Q: What surface does this 64-residue minibinder cover on its target, a DUF3768 domain-containing protein from an unclassified Novosphingobium?

Target: MRPRRSNRKLRPTQQHRRPSRLRNLVRGDGGCSQQWNEIIMTDHGTATCNEVPRAEAIARLNDQLRKTGMGGTIVITQNVLRISGFDAVTLAAALANYDEFDSDNDPHGERDFGDLTLFGHNLLFKIDYYDSRMEFGSDDPADAEATQRVLTVLLSSDW

Starting binder: MRRRFLSRRRRRRIARYVRRAREIAAELGGPGEVRVDDDLIVLYRRSPSSSSSSYYLIVIINLD

Modelled complex:
């Protein structure tokens, strides 16, 4: 077994692909974002009393997984794989470029759920937080060391 | 708005397959693809942009 590499060199935070959700191509092996161990740190001025709200801390870990594949596991259902025209690179790009979170679809601010129209189908993604053994839910989803994060892509009809 | 959680049954099924996939990835020692059966395919990939490797785990599963 090989040890997991900690990550790539830091880069400016930017989406590699232009944010058209319908057409970006990204290599399935992680061509999007090139900041696969991106560290998003906010400088805290004296006007900011708290570091990061808990929901935003969770959302940043979810962003890492959705945008880069790092920090968790990507699950794709067989029904998604079997879609005529399925392409893993296209799916990865659509996930990485997805930014349609608002108070209606992301009321808790965790960026753990969204919907895509892709390949002529309505897809959903959902991130779940498990404990380290993958037996129960995580006791603290903001703690990456204590959490196994899983992003599942499925047909909306399979929800 | 619908609930944002997969059912408990599905979350447990996902957890079981991901545990197995992580074991398989650990045993591979490098990038690979393993079709375990009709319900589980494991893809363990090397990141293309590092002089050493970061790895991605992608798991294809049958939810039913």
């Amino acid at each position: 077994m090989r040890p997991r590499r900690s990550n790539r060199k830091l880069r400016p935070t930017q989406q590699h692909r232009r944010p058209s959700r319908l057409r970006n191509l990204v290599r399935g092996d992680g061509g999007c974002s090139q900041q696969w161990n991106e560290i998003i740190m906010t400088d805290h001025g004296t006007a900011t009393c708290n570091e990061v709200p808990r929901a935003e801390a969770i959302a940043r870990l979810n962003d890492q997984l959705r945008k880069t594949g790092m920090g968790g596991t990507i699950v794709i259902t067989q029904n998604v794989l079997r879609i005529s025209g399925f392409d893993a690179v296209t799916l990865a790009a659509a996930l990485a470029n997805y930014d349609e979170f608002d108070s209606d679809n992301d009321p808790h601010g965790e960026r753990d759920f969204g919907d895509l129209t892709l390949f002529g189908h309505n897809l959903l993604f959902k991130i779940d937080y498990y404990d380290s053994r993958m037996e129960f839910g995580s006791d603290d989803p903001a703690d990456a060391e204590a959490t196994q994060r899983v992003l599942t892509v499925l047909l909306s009809s399979d929800w | 708005m619908r609930r944002r959680f997969l059912s408990r049954r599905r979350r447990r099924r996902i957890a079981r397959y991901v545990r197995r996939a992580r074991e398989i990835a650990a045993e591979l020692g490098g990038p690979g693809e393993v079709r375990v059966d009709d319900d589980l395919i494991v893809l363990y990939r090397r990141s293309p942009s590092s002089s050493s490797s970061s790895y991605y785990l992608i798991v294809i599963i049958n939810l039913d």

A: It covers a strand edge and the neighbouring sheet face. The binder's third strand pairs with the backbone of target Ile74, Ile76 and Gln78, its helix lies across target Tyr130, Met134, Val150 and Thr152, and its opening loop reaches target Phe113 and Trp159. All structures and outcomes here are computed, not measured.

Q: With that design as the template, how does Ser50Gln/Leu57Trp fare?

A: It is predicted to be severely damaging. Binder position 50 makes no lasting contact either way, and Trp57 keeps leucine's contacts with target Thr73 and Ile74. However, the binder shifts and its Tyr56 leaves target Met70, perhaps to accommodate the bulky indole.

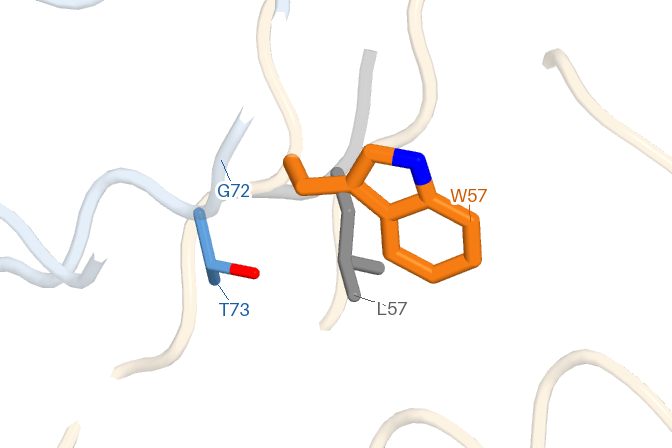
Leu57Trp beside target Gly72 and Thr73, with the old side chain gray, the new one orange and target residues blue. Only one of the repeated predictions is pictured each time, with dashes for its possible hydrogen bonds; a bond that most other predictions lack is treated as absent in the text.

Q: What about Glu33Val/Ile58Val?

A: The modelled interface improves, and this mutant becomes the template. The contacts hardly explain why: binder position 33 stays off the target, and Val58 only grazes target Ile74 and Ile76, where isoleucine rested, although binder Arg22 settles against target Gln148.

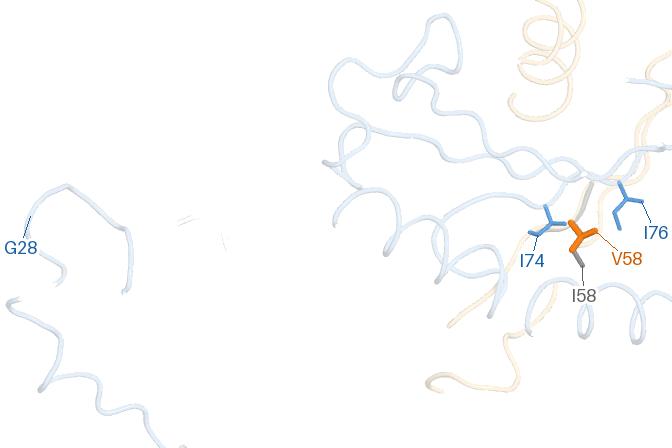
Ile58Val with target Gly28, Ile74 and Ile76.

Q: And Leu6Phe/Arg22Leu?

A: The pair is predicted to be tolerated, leaving the template unchanged. Phe6 adds target Lys126 and Thr152 to leucine's partners, Leu154 and Trp159. Leu22 trades hydrogen bonds to target Ser132 and Gln148 for contact with Met134, so gains and losses may cancel.

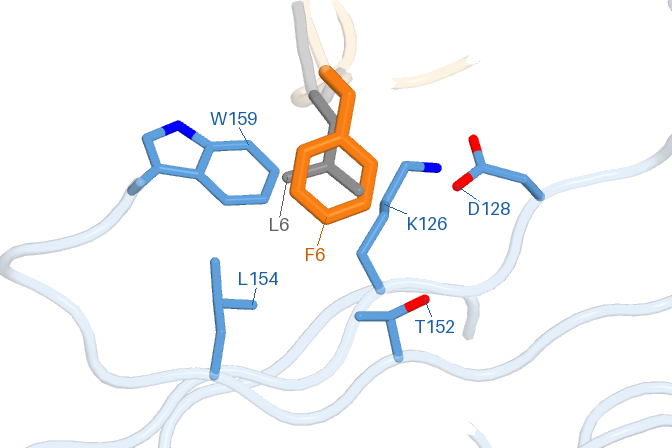
Leu6Phe overlaid near target Lys126, Thr152, Leu154 and Trp159.

Q: What does Arg4Leu/Val59Leu do?

A: The modelled interface deteriorates sharply. Leu4 loses arginine's hold on target Phe113 and Trp159, aromatic rings that can suit a flat, positive group. Leu59 meets target Thr73 but loses backbone pairing with Ile76. Either mutation could be responsible.

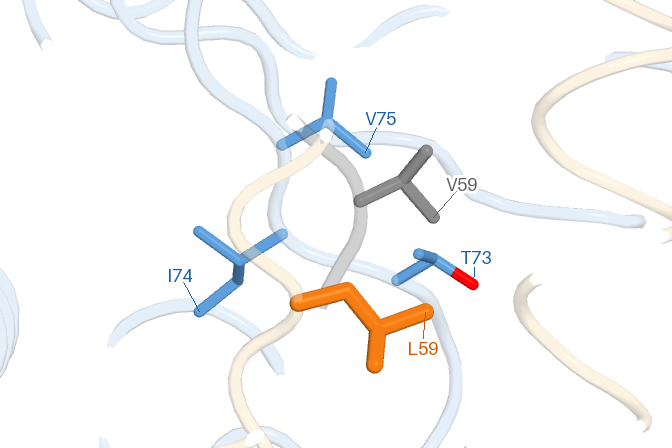
Val59Leu with target Thr73, Ile74 and Val75.

Q: How about Arg3Ile/Ile61Gln?

A: This is predicted to be damaging. Ile3 exchanges contact with target His108 and a salt bridge to Glu110 for a backbone bond to Trp159. Gln61 loses target Val75 and the pairing with Ile76 and Gln78, suggesting that a polar side chain fits poorly there.

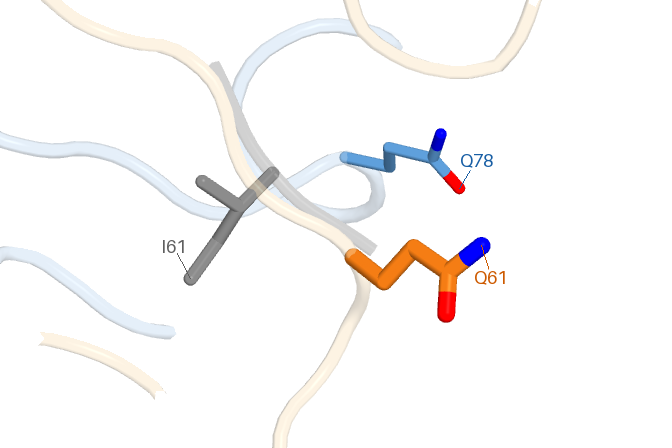
Ile61Gln overlaid near target Gln78.

Q: And Arg22Tyr/Val58Leu?

A: The modelled interface deteriorates. Tyr22 keeps a hydrogen bond to target Gln148, swaps Ser132 for Thr73 and meets Met134, while Leu58 sits more fully against target Ile74 and Ile76. Losses elsewhere may outweigh this: binder Arg4 leaves target Trp159, and binder Tyr56 leaves target Gly69.

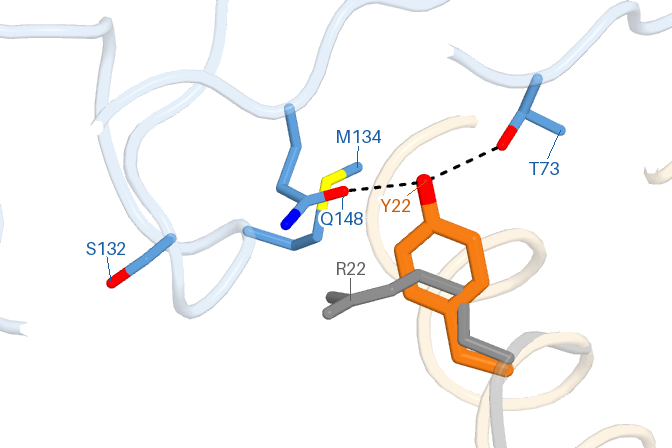
Arg22Tyr with target Thr73, Ser132, Met134 and Gln148.

Q: What happens with Leu57Met/Ile61Tyr?

A: Heavy damage is predicted. Met57 gives up target Thr73 and the backbone bond to Ile74; Tyr61 gives up target Val75 and the bonds to Ile76 and Gln78. The strand seems to pair best with compact, branched side chains here.

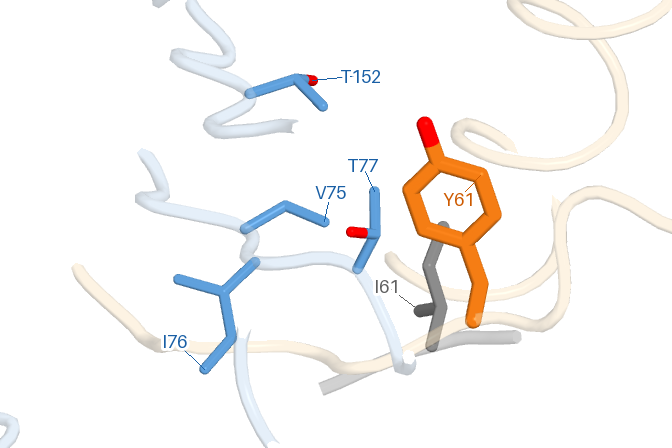
Ile61Tyr with target Val75, Ile76, Thr77 and Thr152.

Q: And with Tyr56Asp/Asn62Val?

A: The modelled interface deteriorates greatly. Small, charged Asp56 loses most of the ring's contact with target Gly69 and Met70. Whereas Asn62 simply rested on target Gln78, Val62 meets Val75 and pairs with Ile76 and Gln78, hinting that the binder strand slips in register.

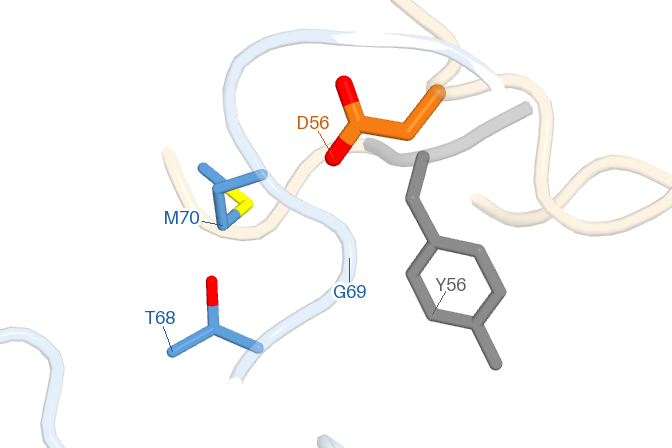
Tyr56Asp with target Thr68, Gly69 and Met70.

Q: How does Arg3Phe/Asn62Leu fare?

A: It is predicted to be very damaging. In the template, Arg3 engages target His108 and Glu110, and Asn62 touches target Gln78. The mutant cannot be placed reliably, so no new contacts can explain the result.

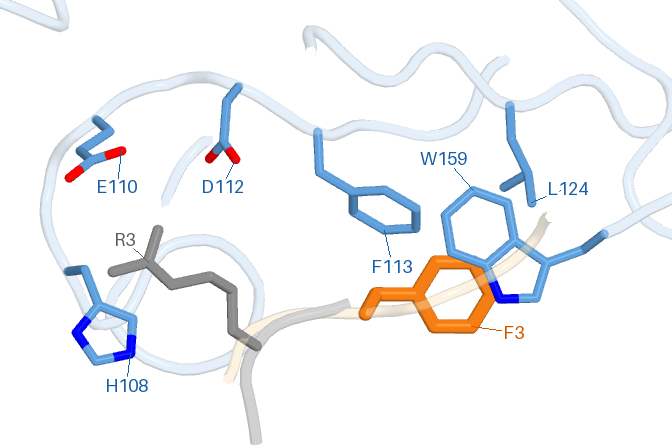
Arg3Phe laid onto the template's pose near target His108, Glu110 and Trp159.

Q: What about Asp38Asn/Ile61Val?

A: The prediction is neutral, so the template stays. Asn38 retains the bond to target Gln78, plausibly because it runs through the backbone. Val61, still branched and hydrophobic, preserves the strand pairing and contact with target Val75.

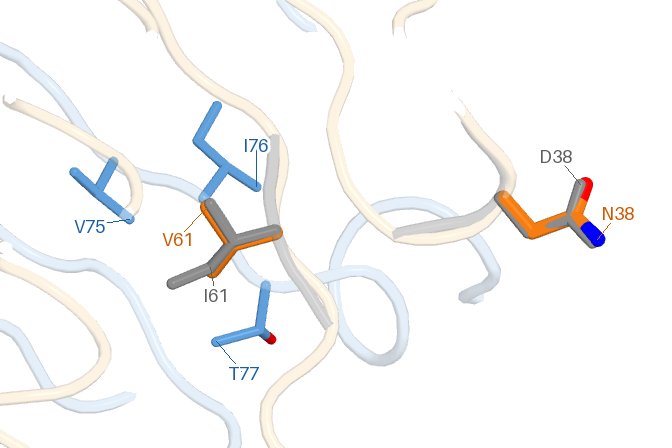
Asp38Asn/Ile61Val overlaid near target Val75, Ile76 and Thr77.

Q: And Leu6Phe/Ile60Val?

A: This mutant is predicted to be tolerated but is not kept. Phe6 again adds target Lys126 and Thr152, and Val60 matches isoleucine's contacts with target Gln78 and Leu81. Binder Arg4 and Ile14 lose target Trp159 and Thr152 respectively, so the ring may merely displace its neighbours.

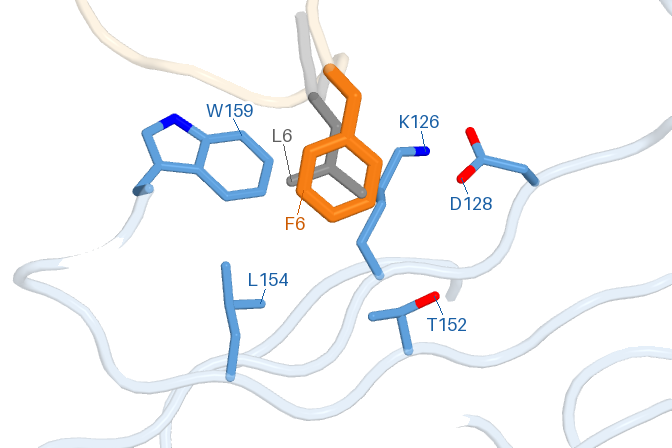
Leu6Phe with target Lys126, Thr152, Leu154 and Trp159.

Q: What does Arg19Lys/Leu63Ala do?

A: The modelled interface deteriorates. Lys19 stays against target Met134 and gains a salt bridge to Glu135, but loses arginine's hydrogen bonds to the Arg133 and Met134 backbone. Ala63 scarcely reaches target Thr77, which leucine covered. Either loss could matter.

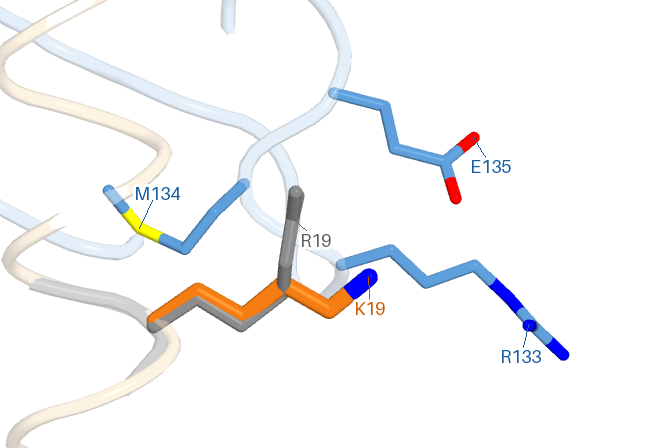
Arg19Lys with target Arg133, Met134 and Glu135.

Q: How about Arg22Gln/Ile61Val?

A: Little change is predicted, and the template stands. Gln22 drops the hydrogen bond to target Ser132 but keeps the one to Gln148, so arginine appears dispensable here. Val61 again reproduces isoleucine's contacts.

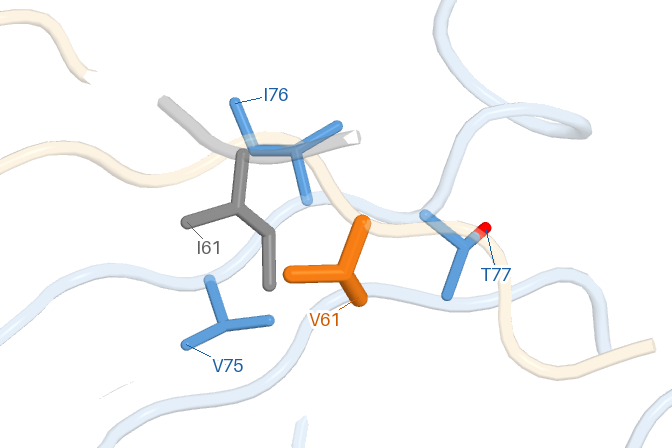
Ile61Val with target Val75, Ile76 and Thr77.

Q: And Arg4Phe/Arg19Lys?

A: Together they are predicted to be strongly damaging. Phe4 keeps target Trp159 but loses Phe113, and in the shifted pose Lys19 lets go of target Arg133 and Met134. Both arginines may be valuable, though neither is changed alone.

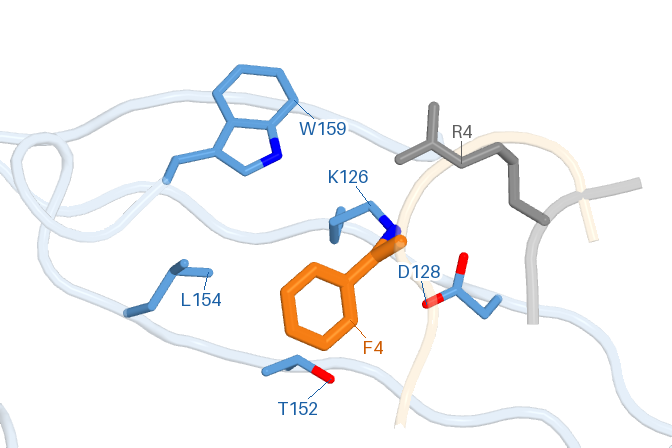
Arg4Phe overlaid near target Lys126, Leu154 and Trp159.

Q: What happens with Tyr44Leu/Val59Leu?

A: This is predicted to be advantageous and becomes the template. Binder position 44 has no persistent contact before or after. Leu59 keeps the pairing with target Ile74 and Ile76, and its longer side chain reaches hydrophobic Val75. That may help, though the mutations share the credit. It also casts suspicion on Arg4Leu in the earlier Val59Leu mutant.

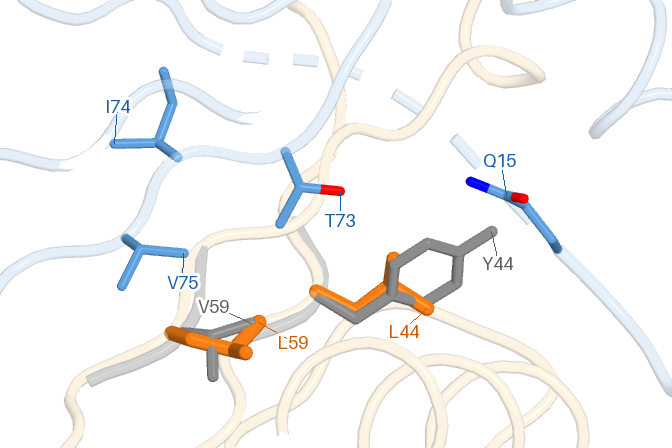
Tyr44Leu/Val59Leu overlaid near target Gln15, Thr73, Ile74 and Val75.

Q: How does Arg19Gln/Glu27Gln fare?

A: The modelled interface holds level, so neither is adopted. Gln19 still lies against target Met134, and its hydrogen bond moves from that residue's backbone to Arg133's, which may suffice. Binder position 27 remains uninvolved.

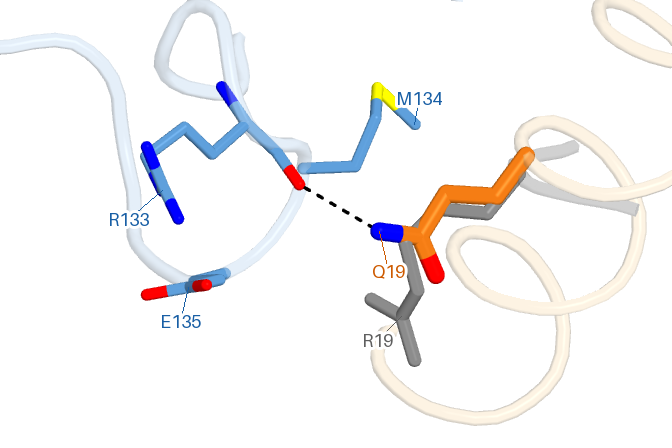
Arg19Gln with target Arg133, Met134 and Glu135.

Q: And Phe5Tyr/Arg45Ala?

A: They are predicted to be tolerated, without replacing the template. Either ring at binder position 5 only brushes target Lys126 and Trp159. Ala45 gains contact with target Val26, perhaps offset by binder Val18 leaving target Val150.

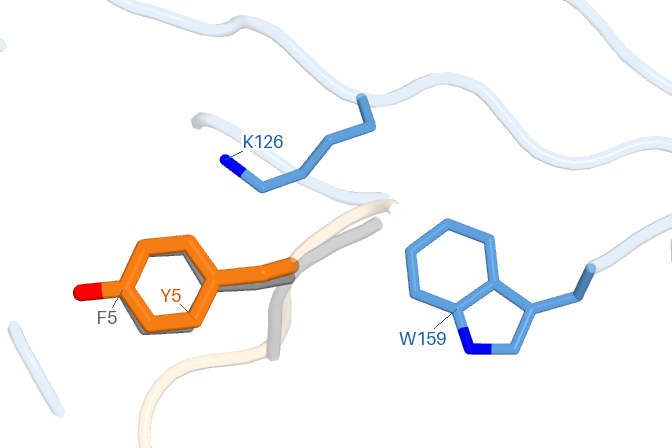
Phe5Tyr with target Lys126 and Trp159.

Q: What about Gly29Gln/Ser53Tyr?

A: The predicted effect is negligible, and the template remains. Neither original loop residue engages the target; Gln29 stays free, and Tyr53 just skims target Arg27.

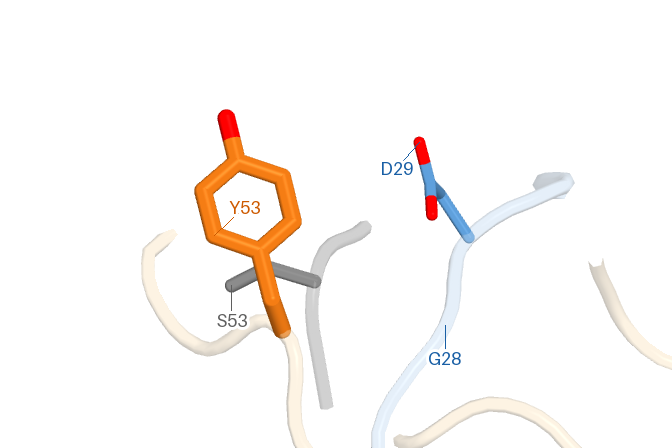
Ser53Tyr overlaid near target Gly28 and Asp29.

Q: And Ala26Asn/Ser49Glu?

A: This mutant is predicted to be neutral and is not retained. Both binder positions start without stable contacts, and Glu49 acquires only a glancing one with target Leu10.

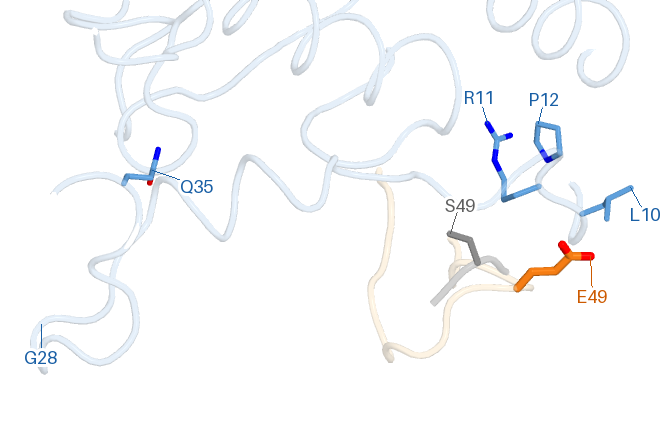
Ser49Glu with target Leu10, Arg11 and Pro12.

Q: Which design is best overall?

A: The one carrying Glu33Val/Tyr44Leu/Ile58Val/Val59Leu, whose confidently modelled interface improves on the start: MRRRFLSRRRRRRIARYVRRAREIAAELGGPGVVRVDDDLIVLLRRSPSSSSSSYYLVLIINLD

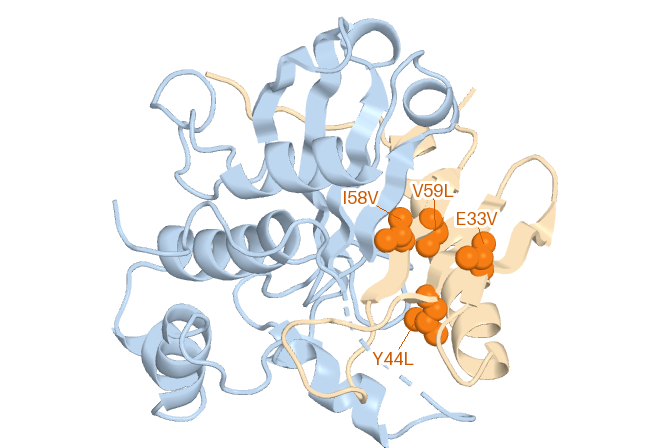
The final complex, with the target pale blue, the binder pale orange and mutated side chains as orange spheres.

Q: What does this target want from a binder?

A: The predictions favor a strand paired with target Ile74, Ile76 and Gln78 and carrying branched hydrophobic side chains: leucine at binder positions 57 and 59, valine at 58, and isoleucine or valine at 60 and 61, flanked by Tyr56, Asn62 and Leu63. They also favor binder Arg3 by target Glu110, binder Arg4 on target Phe113, and leucine or phenylalanine at 6 against target Leu154 and Trp159. The helix offers nonpolar Ile14, Ala15 and Val18, with arginine or glutamine at 19 bonding to the target backbone around Met134.

Because the mutations come in pairs, the warnings are inferences: avoid tryptophan or methionine at binder position 57, glutamine or tyrosine at 61, aspartate at 56, lysine at 19, and hydrophobic replacements at 3, 4 or 62.